Interviewer: A phenylalanine in a target loop, ringed by binder side chains, stands out at this site on the DUF6876 domain-containing protein from Chryseobacterium.

The target sequence is: MTKRIKRRNSANELYDNYTFPQKLIQYRNGIHITEGIYDIVHNENFSQIIDIICRHKKNFEVEIWKFSRQHENRFTLMASNTLNIPFLKLENIEADFYFDDLILIKKNRLICLPIEENLY

The starting minibinder is: MWRLEIEVEEVGEDRYRFSKRVFTPSGKEVHGKSVDLNVPKEDLPLITRSFRFISRRVHEQAQNYLEAQQ

Predicted complex (target, then binder):
Amino acid sequence: MTKRIKRRNSANELYDNYTFPQKLIQYRNGIHITEGIYDIVHNENFSQIIDIICRHKKNFEVEIWKFSRQHENRFTLMASNTLNIPFLKLENIEADFYFDDLILIKKNRLICLPIEENLY
Amino acid sequence: MWRLEIEVEEVGEDRYRFSKRVFTPSGKEVHGKSVDLNVPKEDLPLITRSFRFISRRVHEQAQNYLEAQQ
């Protein structure tokens, strides 16, 4: 029996706390990540998804990546430009991720949380 | 000594307020954030642990950044 609870929060609600700039962390494929992204990778088992984002070729100068629950442990990863023009949609990604969604920004070879976008 | 204060307060059924404040050794508050989240009681320990981790990171970042400005 699957125990279904109320709609869970966006991870952004918990992680919108990183308001001080720090040295960026080199990750892979010439992409850097912020400490906020680093903490999500380790706290929320998010390395699989960050790896996908890092490996995907650049489509826009600013890319909005949204990871969203479909049902249970299955998720959709969508990417668009700032005008919501999509360039990728991957469905049925199995992940052990507590929150219902997470929005990330990729620009200037950096992946960061929305609250971190203007710190670097 | 820098201080980090963390508070978790029940504000409704399965709804909690997570707050943190960071203070310099002189007692000046340099960071404060509060967020209300929908968390089932059974998940509260997990979310609280994550919030404490995030809060400790932000405390460390604030200290590193602000001391470098001196």

How should we read the comparisons?

Designer: All structures and outcomes here come from a structure prediction model, so real binding may differ. Each mutant is compared with the reference, the best design so far.

Interviewer: What does T48V do, at a binder helix position with no steady target contact?

Designer: It is predicted to be tolerated, without benefit, and the reference stays. Valine finds no lasting contact either, which probably explains the indifference.

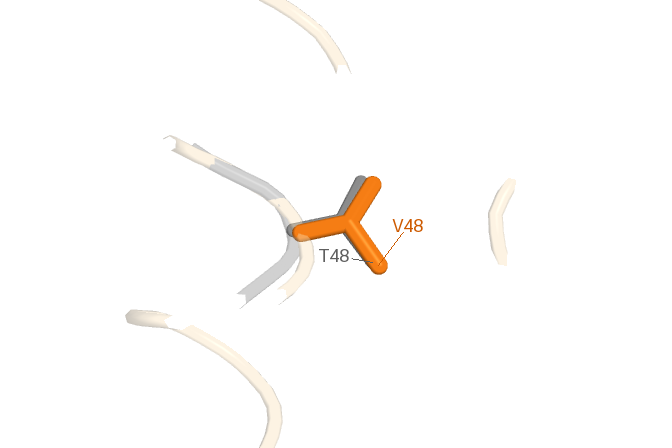
T48V, with the old side chain gray and the new one orange; target residues, blue in other close-ups, are too distant to appear. Here and below, any dashes link polar atoms that lie close in one sampled model; only those that persist from model to model count as bonds in the text.

Interviewer: Further along the helix, Q61 hydrogen-bonds with target Q22 and E35. What about Q61V?

Designer: Predicted affinity decreases sharply. Valine only grazes those residues, and its short, nonpolar side chain presumably cannot replace glutamine's polar reach.

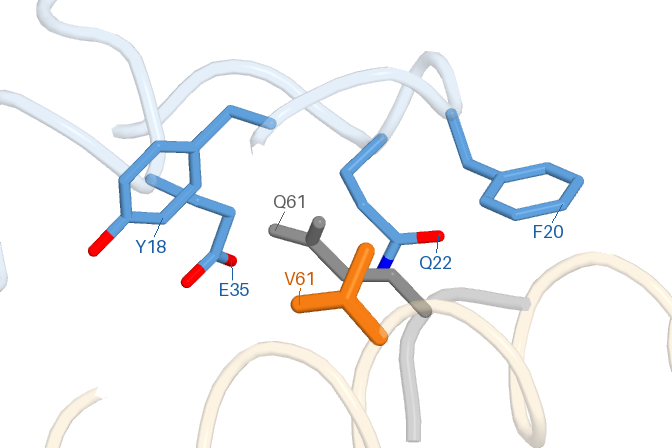
Q61V with target Y18, F20, Q22 and E35.

Interviewer: And A62F, where the binder's alanine rests against target F20?

Designer: That mutant is predicted to bind far worse. The new ring still meets F20, but binder H31 loses its contact there, suggesting that the bulk crowds its neighbours.

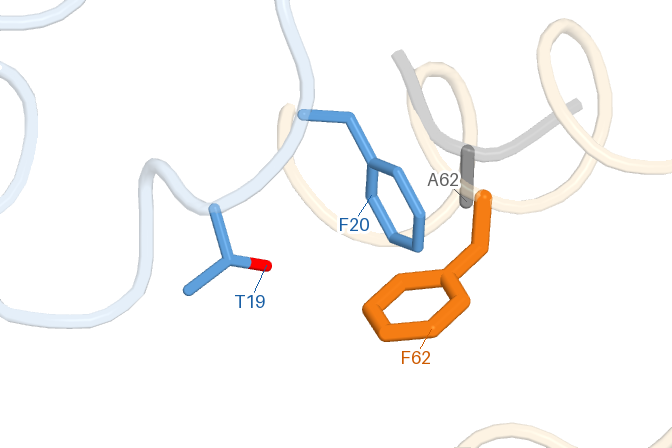
A62F beside target T19 and F20.

Interviewer: Binder L66 also leans on F20. How does L66I fare?

Designer: Predicted affinity is about unchanged, so leucine stays. Isoleucine makes no steady contact, which suggests this edge of the patch is dispensable.

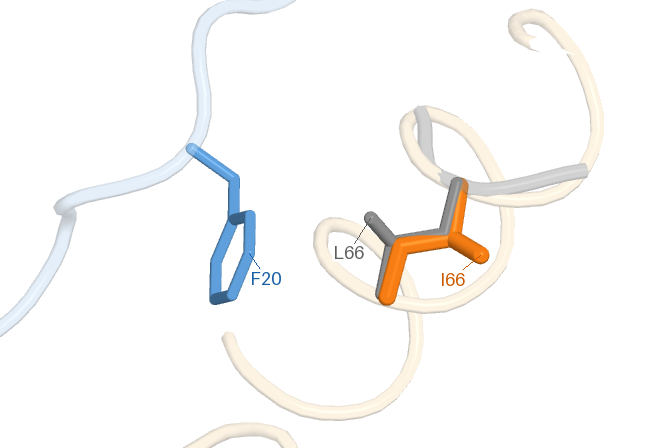
L66I near target F20.

Interviewer: Helix residue R57 lies against target Y18 and forms a salt bridge with target D39. What follows from R57Y?

Designer: It is predicted to be severely damaging. No reliable binding arrangement emerges, so new contacts cannot be read. Losing the positive charge beside an acidic residue is a plausible cause.

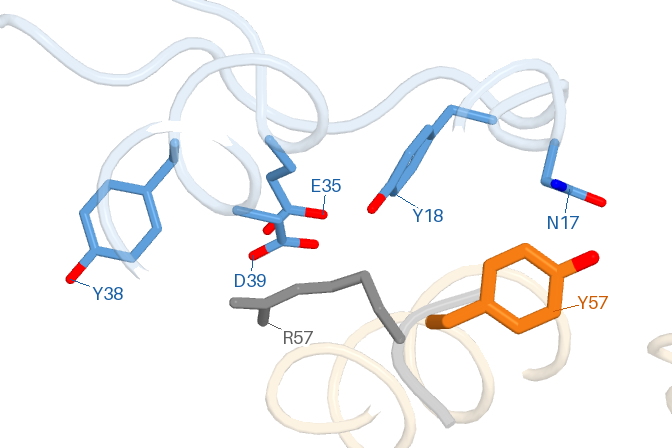
R57Y laid onto the earlier design's pose, with target N17, Y18, E35, Y38 and D39.

Interviewer: On the binder's third strand, H31 touches target F20. What does H31F bring?

Designer: It is predicted to weaken binding. Phenylalanine contacts target N17 and F20, but the binder helix loses contacts with N17 and Y18. The larger ring may disturb how the helix sits.

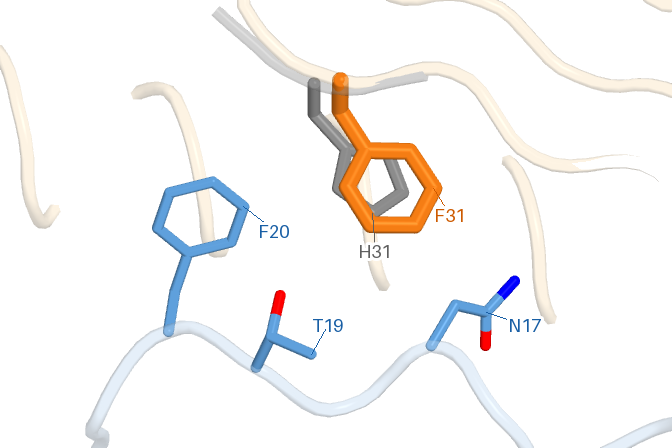
H31F with target N17, T19 and F20.

Interviewer: Back at binder Q61, the partner of target Q22 and E35, what about Q61K?

Designer: This mutant is predicted to bind worse. Lysine forms a salt bridge with E35 but loses Q22. Keeping a polar partner may be why it suffers less than valine, while glutamine serves both.

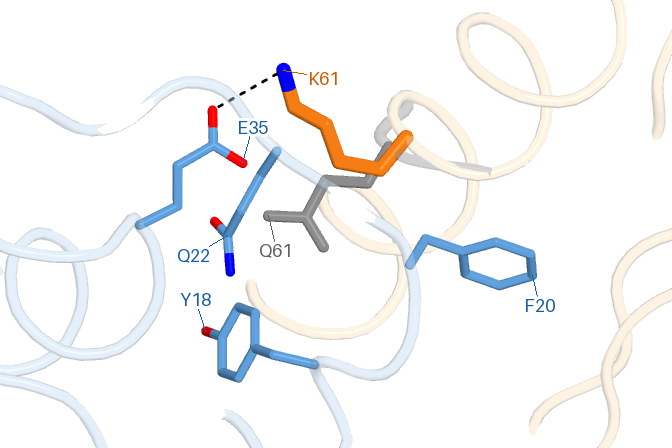
Q61K among target Y18, F20, Q22 and E35.

Interviewer: And R57M, replacing the arginine that meets target Y18 and D39?

Designer: Predicted affinity decreases steeply, and the binder cannot be placed with confidence. Methionine is long and flexible but, like tyrosine, uncharged, which again points to the salt bridge.

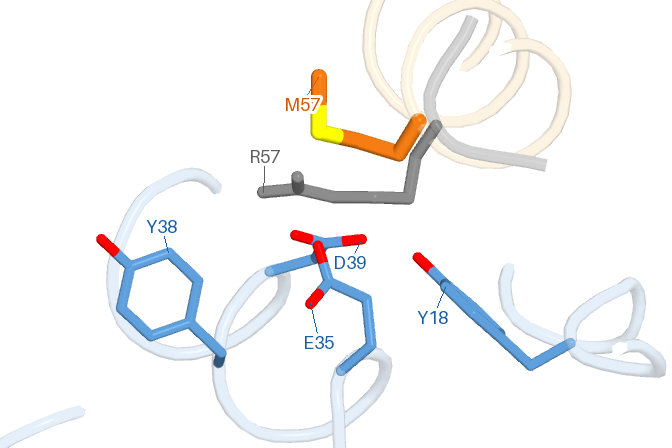
R57M with target Y18, E35, Y38 and D39.

Interviewer: Early in the helix, L46 sits against target Y98. What happens with L46F?

Designer: The swap is predicted to be neutral and is not kept. Phenylalanine also rests on Y98, so either hydrophobic side chain seems adequate.

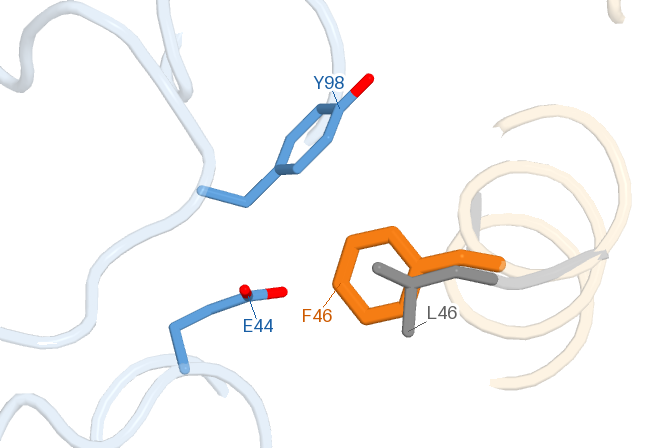
L46F near target E44 and Y98.

Interviewer: Mid-helix, I54 nestles among target L14, Y15, N17 and Y18. How about I54R?

Designer: It is predicted to weaken binding greatly. Arginine gains a hydrogen bond to Y15 and a salt bridge with target E44, but no longer packs against N17 or Y18. Polar links apparently cannot repay the loss of a snug hydrophobic fit.

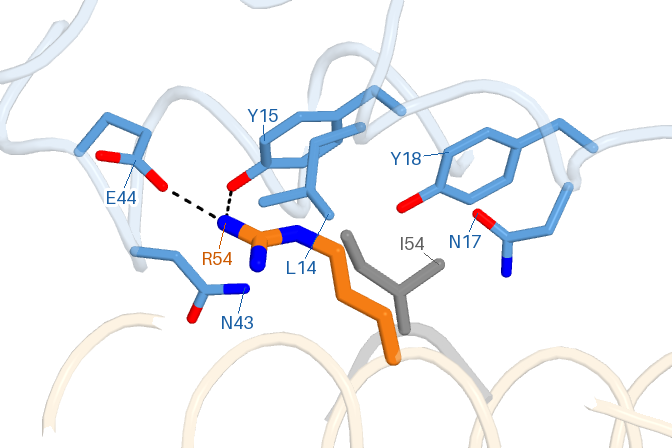
I54R with target L14, Y15, N17, Y18, N43 and E44.

Interviewer: Near the helix's start, D43 touches target Y98 and hydrogen-bonds to it. What does D43N do?

Designer: Predicted affinity increases, and this mutant becomes the reference. Asparagine stays against Y98 without the hydrogen bond, while binder L37 reaches target L14 and binder S50 hydrogen-bonds to target E44. Removing a negative charge may let this region settle more favorably.

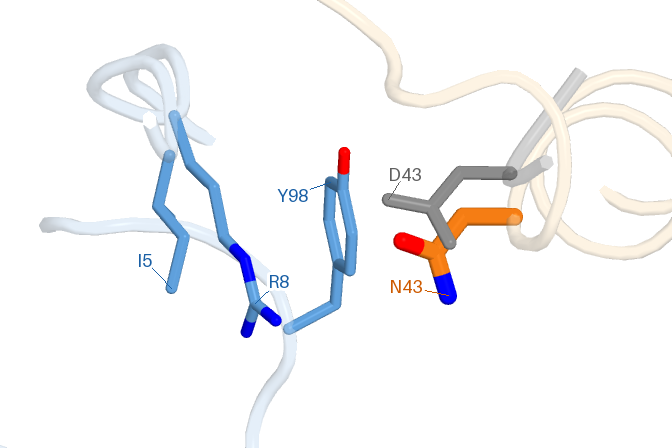
D43N with target I5, R8 and Y98.

Interviewer: In that reference, helix residue I47 contacts target Y98. What about I47T?

Designer: The mutant is predicted to bind much worse, with no dependable pose to inspect. Threonine is smaller and more polar, so it probably offers the aromatic ring too little hydrophobic surface.

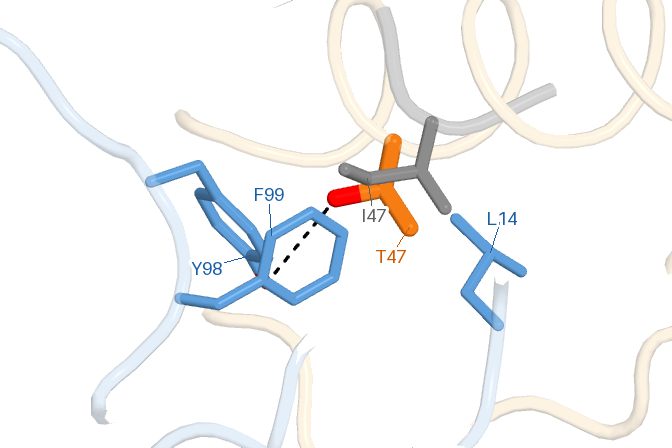
I47T with target L14, Y98 and F99.

Interviewer: On the second strand, K20 lies against target N17 and hydrogen-bonds to it. How does K20S fare?

Designer: It is predicted to be advantageous and joins D43N in the reference. Serine hardly reaches N17, but binder H31 now hydrogen-bonds to target N17 and T19. The shorter side chain may make room for histidine to engage.

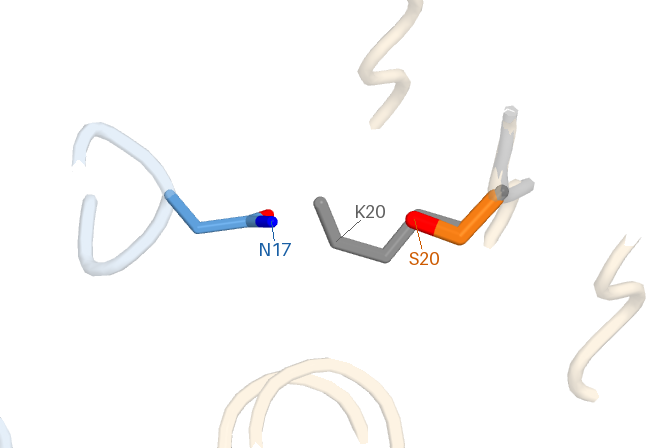
K20S beside target N17.

Interviewer: Helix residue V58 rests on target N17 and Y18. What comes of V58T?

Designer: Predicted affinity decreases, although threonine keeps both contacts and adds a hydrogen bond to N17. The contacts alone don't explain this; burying a hydroxyl may cost more than the bond returns.

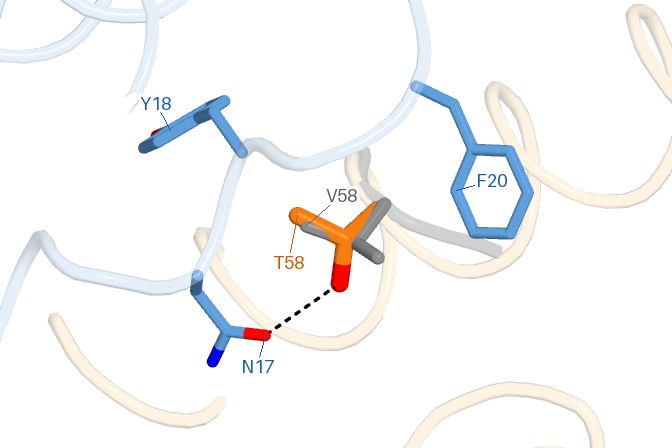
V58T with target N17, Y18 and F20.

Interviewer: In a binder loop, V39 only brushes target Y98. And V39Y?

Designer: That swap is predicted to be highly damaging. Tyrosine reaches target N9, Y98 and F99, but the third strand loses contacts with target E13 and a hydrogen bond to target N17. Fitting the ring in may displace the strand.

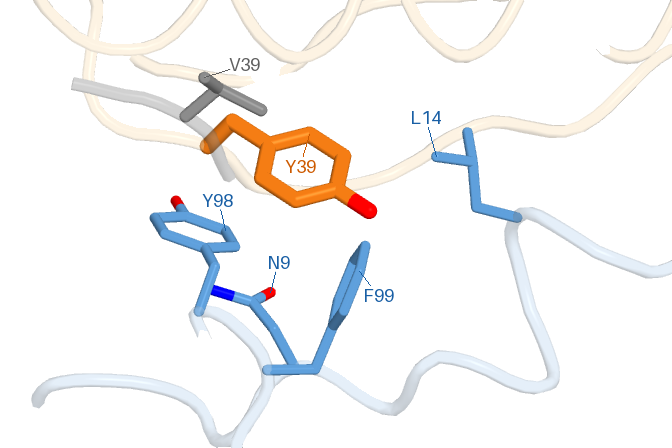
V39Y among target N9, L14, Y98 and F99.

Interviewer: Helix residue F53 lies against the target's D39 and N43. What does F53V do?

Designer: It is predicted to strengthen binding and is carried forward. Valine keeps the contact with target N43, which binder S50 now touches too, though binder H31 loses its bond to target T19. A smaller side chain may fit this polar surface better.

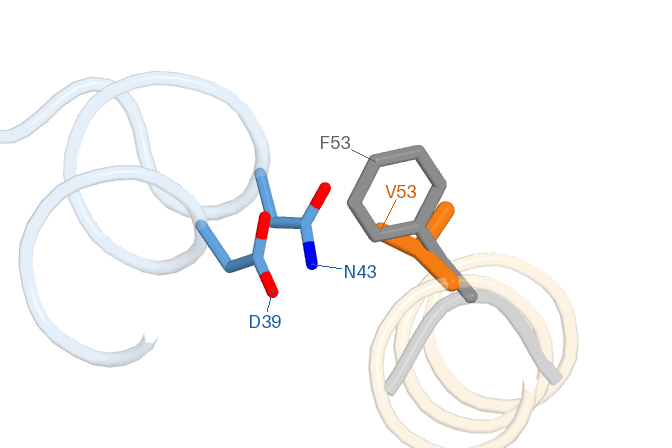
F53V with target D39 and N43.

Interviewer: Binder H31 now hydrogen-bonds to target N17 and touches target F20. What about H31K?

Designer: It is predicted to be tolerated, with no clear gain, so histidine stays. Lysine hydrogen-bonds to target N17 and T19 and still meets F20. Unlike phenylalanine in the earlier background, it can donate hydrogen bonds, which may be what suits this position.

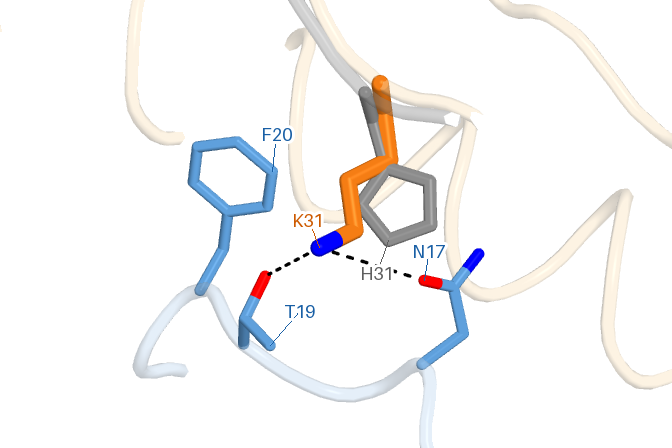
H31K with target N17, T19 and F20.

Interviewer: Which design comes out best overall?

Designer: The one combining K20S, D43N and F53V. It is predicted to bind far better than the start, with a confidently modelled interface.

Its sequence is: MWRLEIEVEEVGEDRYRFSSRVFTPSGKEVHGKSVDLNVPKENLPLITRSFRVISRRVHEQAQNYLEAQQ

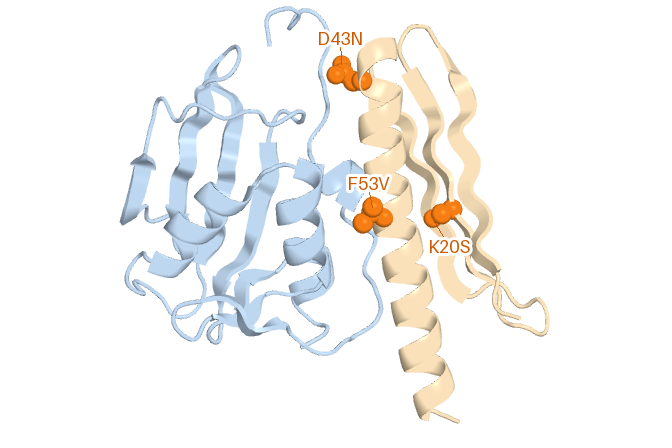
The whole final complex, with the target pale blue, the binder pale orange and the side chains that differ from the start as orange spheres.

Interviewer: So what does this target want from a binder?

Designer: The predictions favor a helix with a hydrophobic face: I47 against target Y98 and F99, I54 among target L14, Y15, N17 and Y18, and V58 over N17 and Y18. Beside that face they favor long polar side chains, with R57 pairing with target E35 and D39, and Q61 linking target Q22 and E35. Around target F20, they favor a small residue at binder position 62 and a hydrogen-bond donor at 31. Elsewhere on the binder, they prefer serine to lysine at 20, asparagine to aspartate at 43 and valine to phenylalanine at 53, while 46, 48 and 66 allow some latitude.

They disfavor putting polar groups on the hydrophobic face, removing the charge at binder position 57, replacing Q61 with valine or lysine, and adding bulky aromatic rings at binder positions 31, 39 or 62, even where the new side chain gains contacts of its own.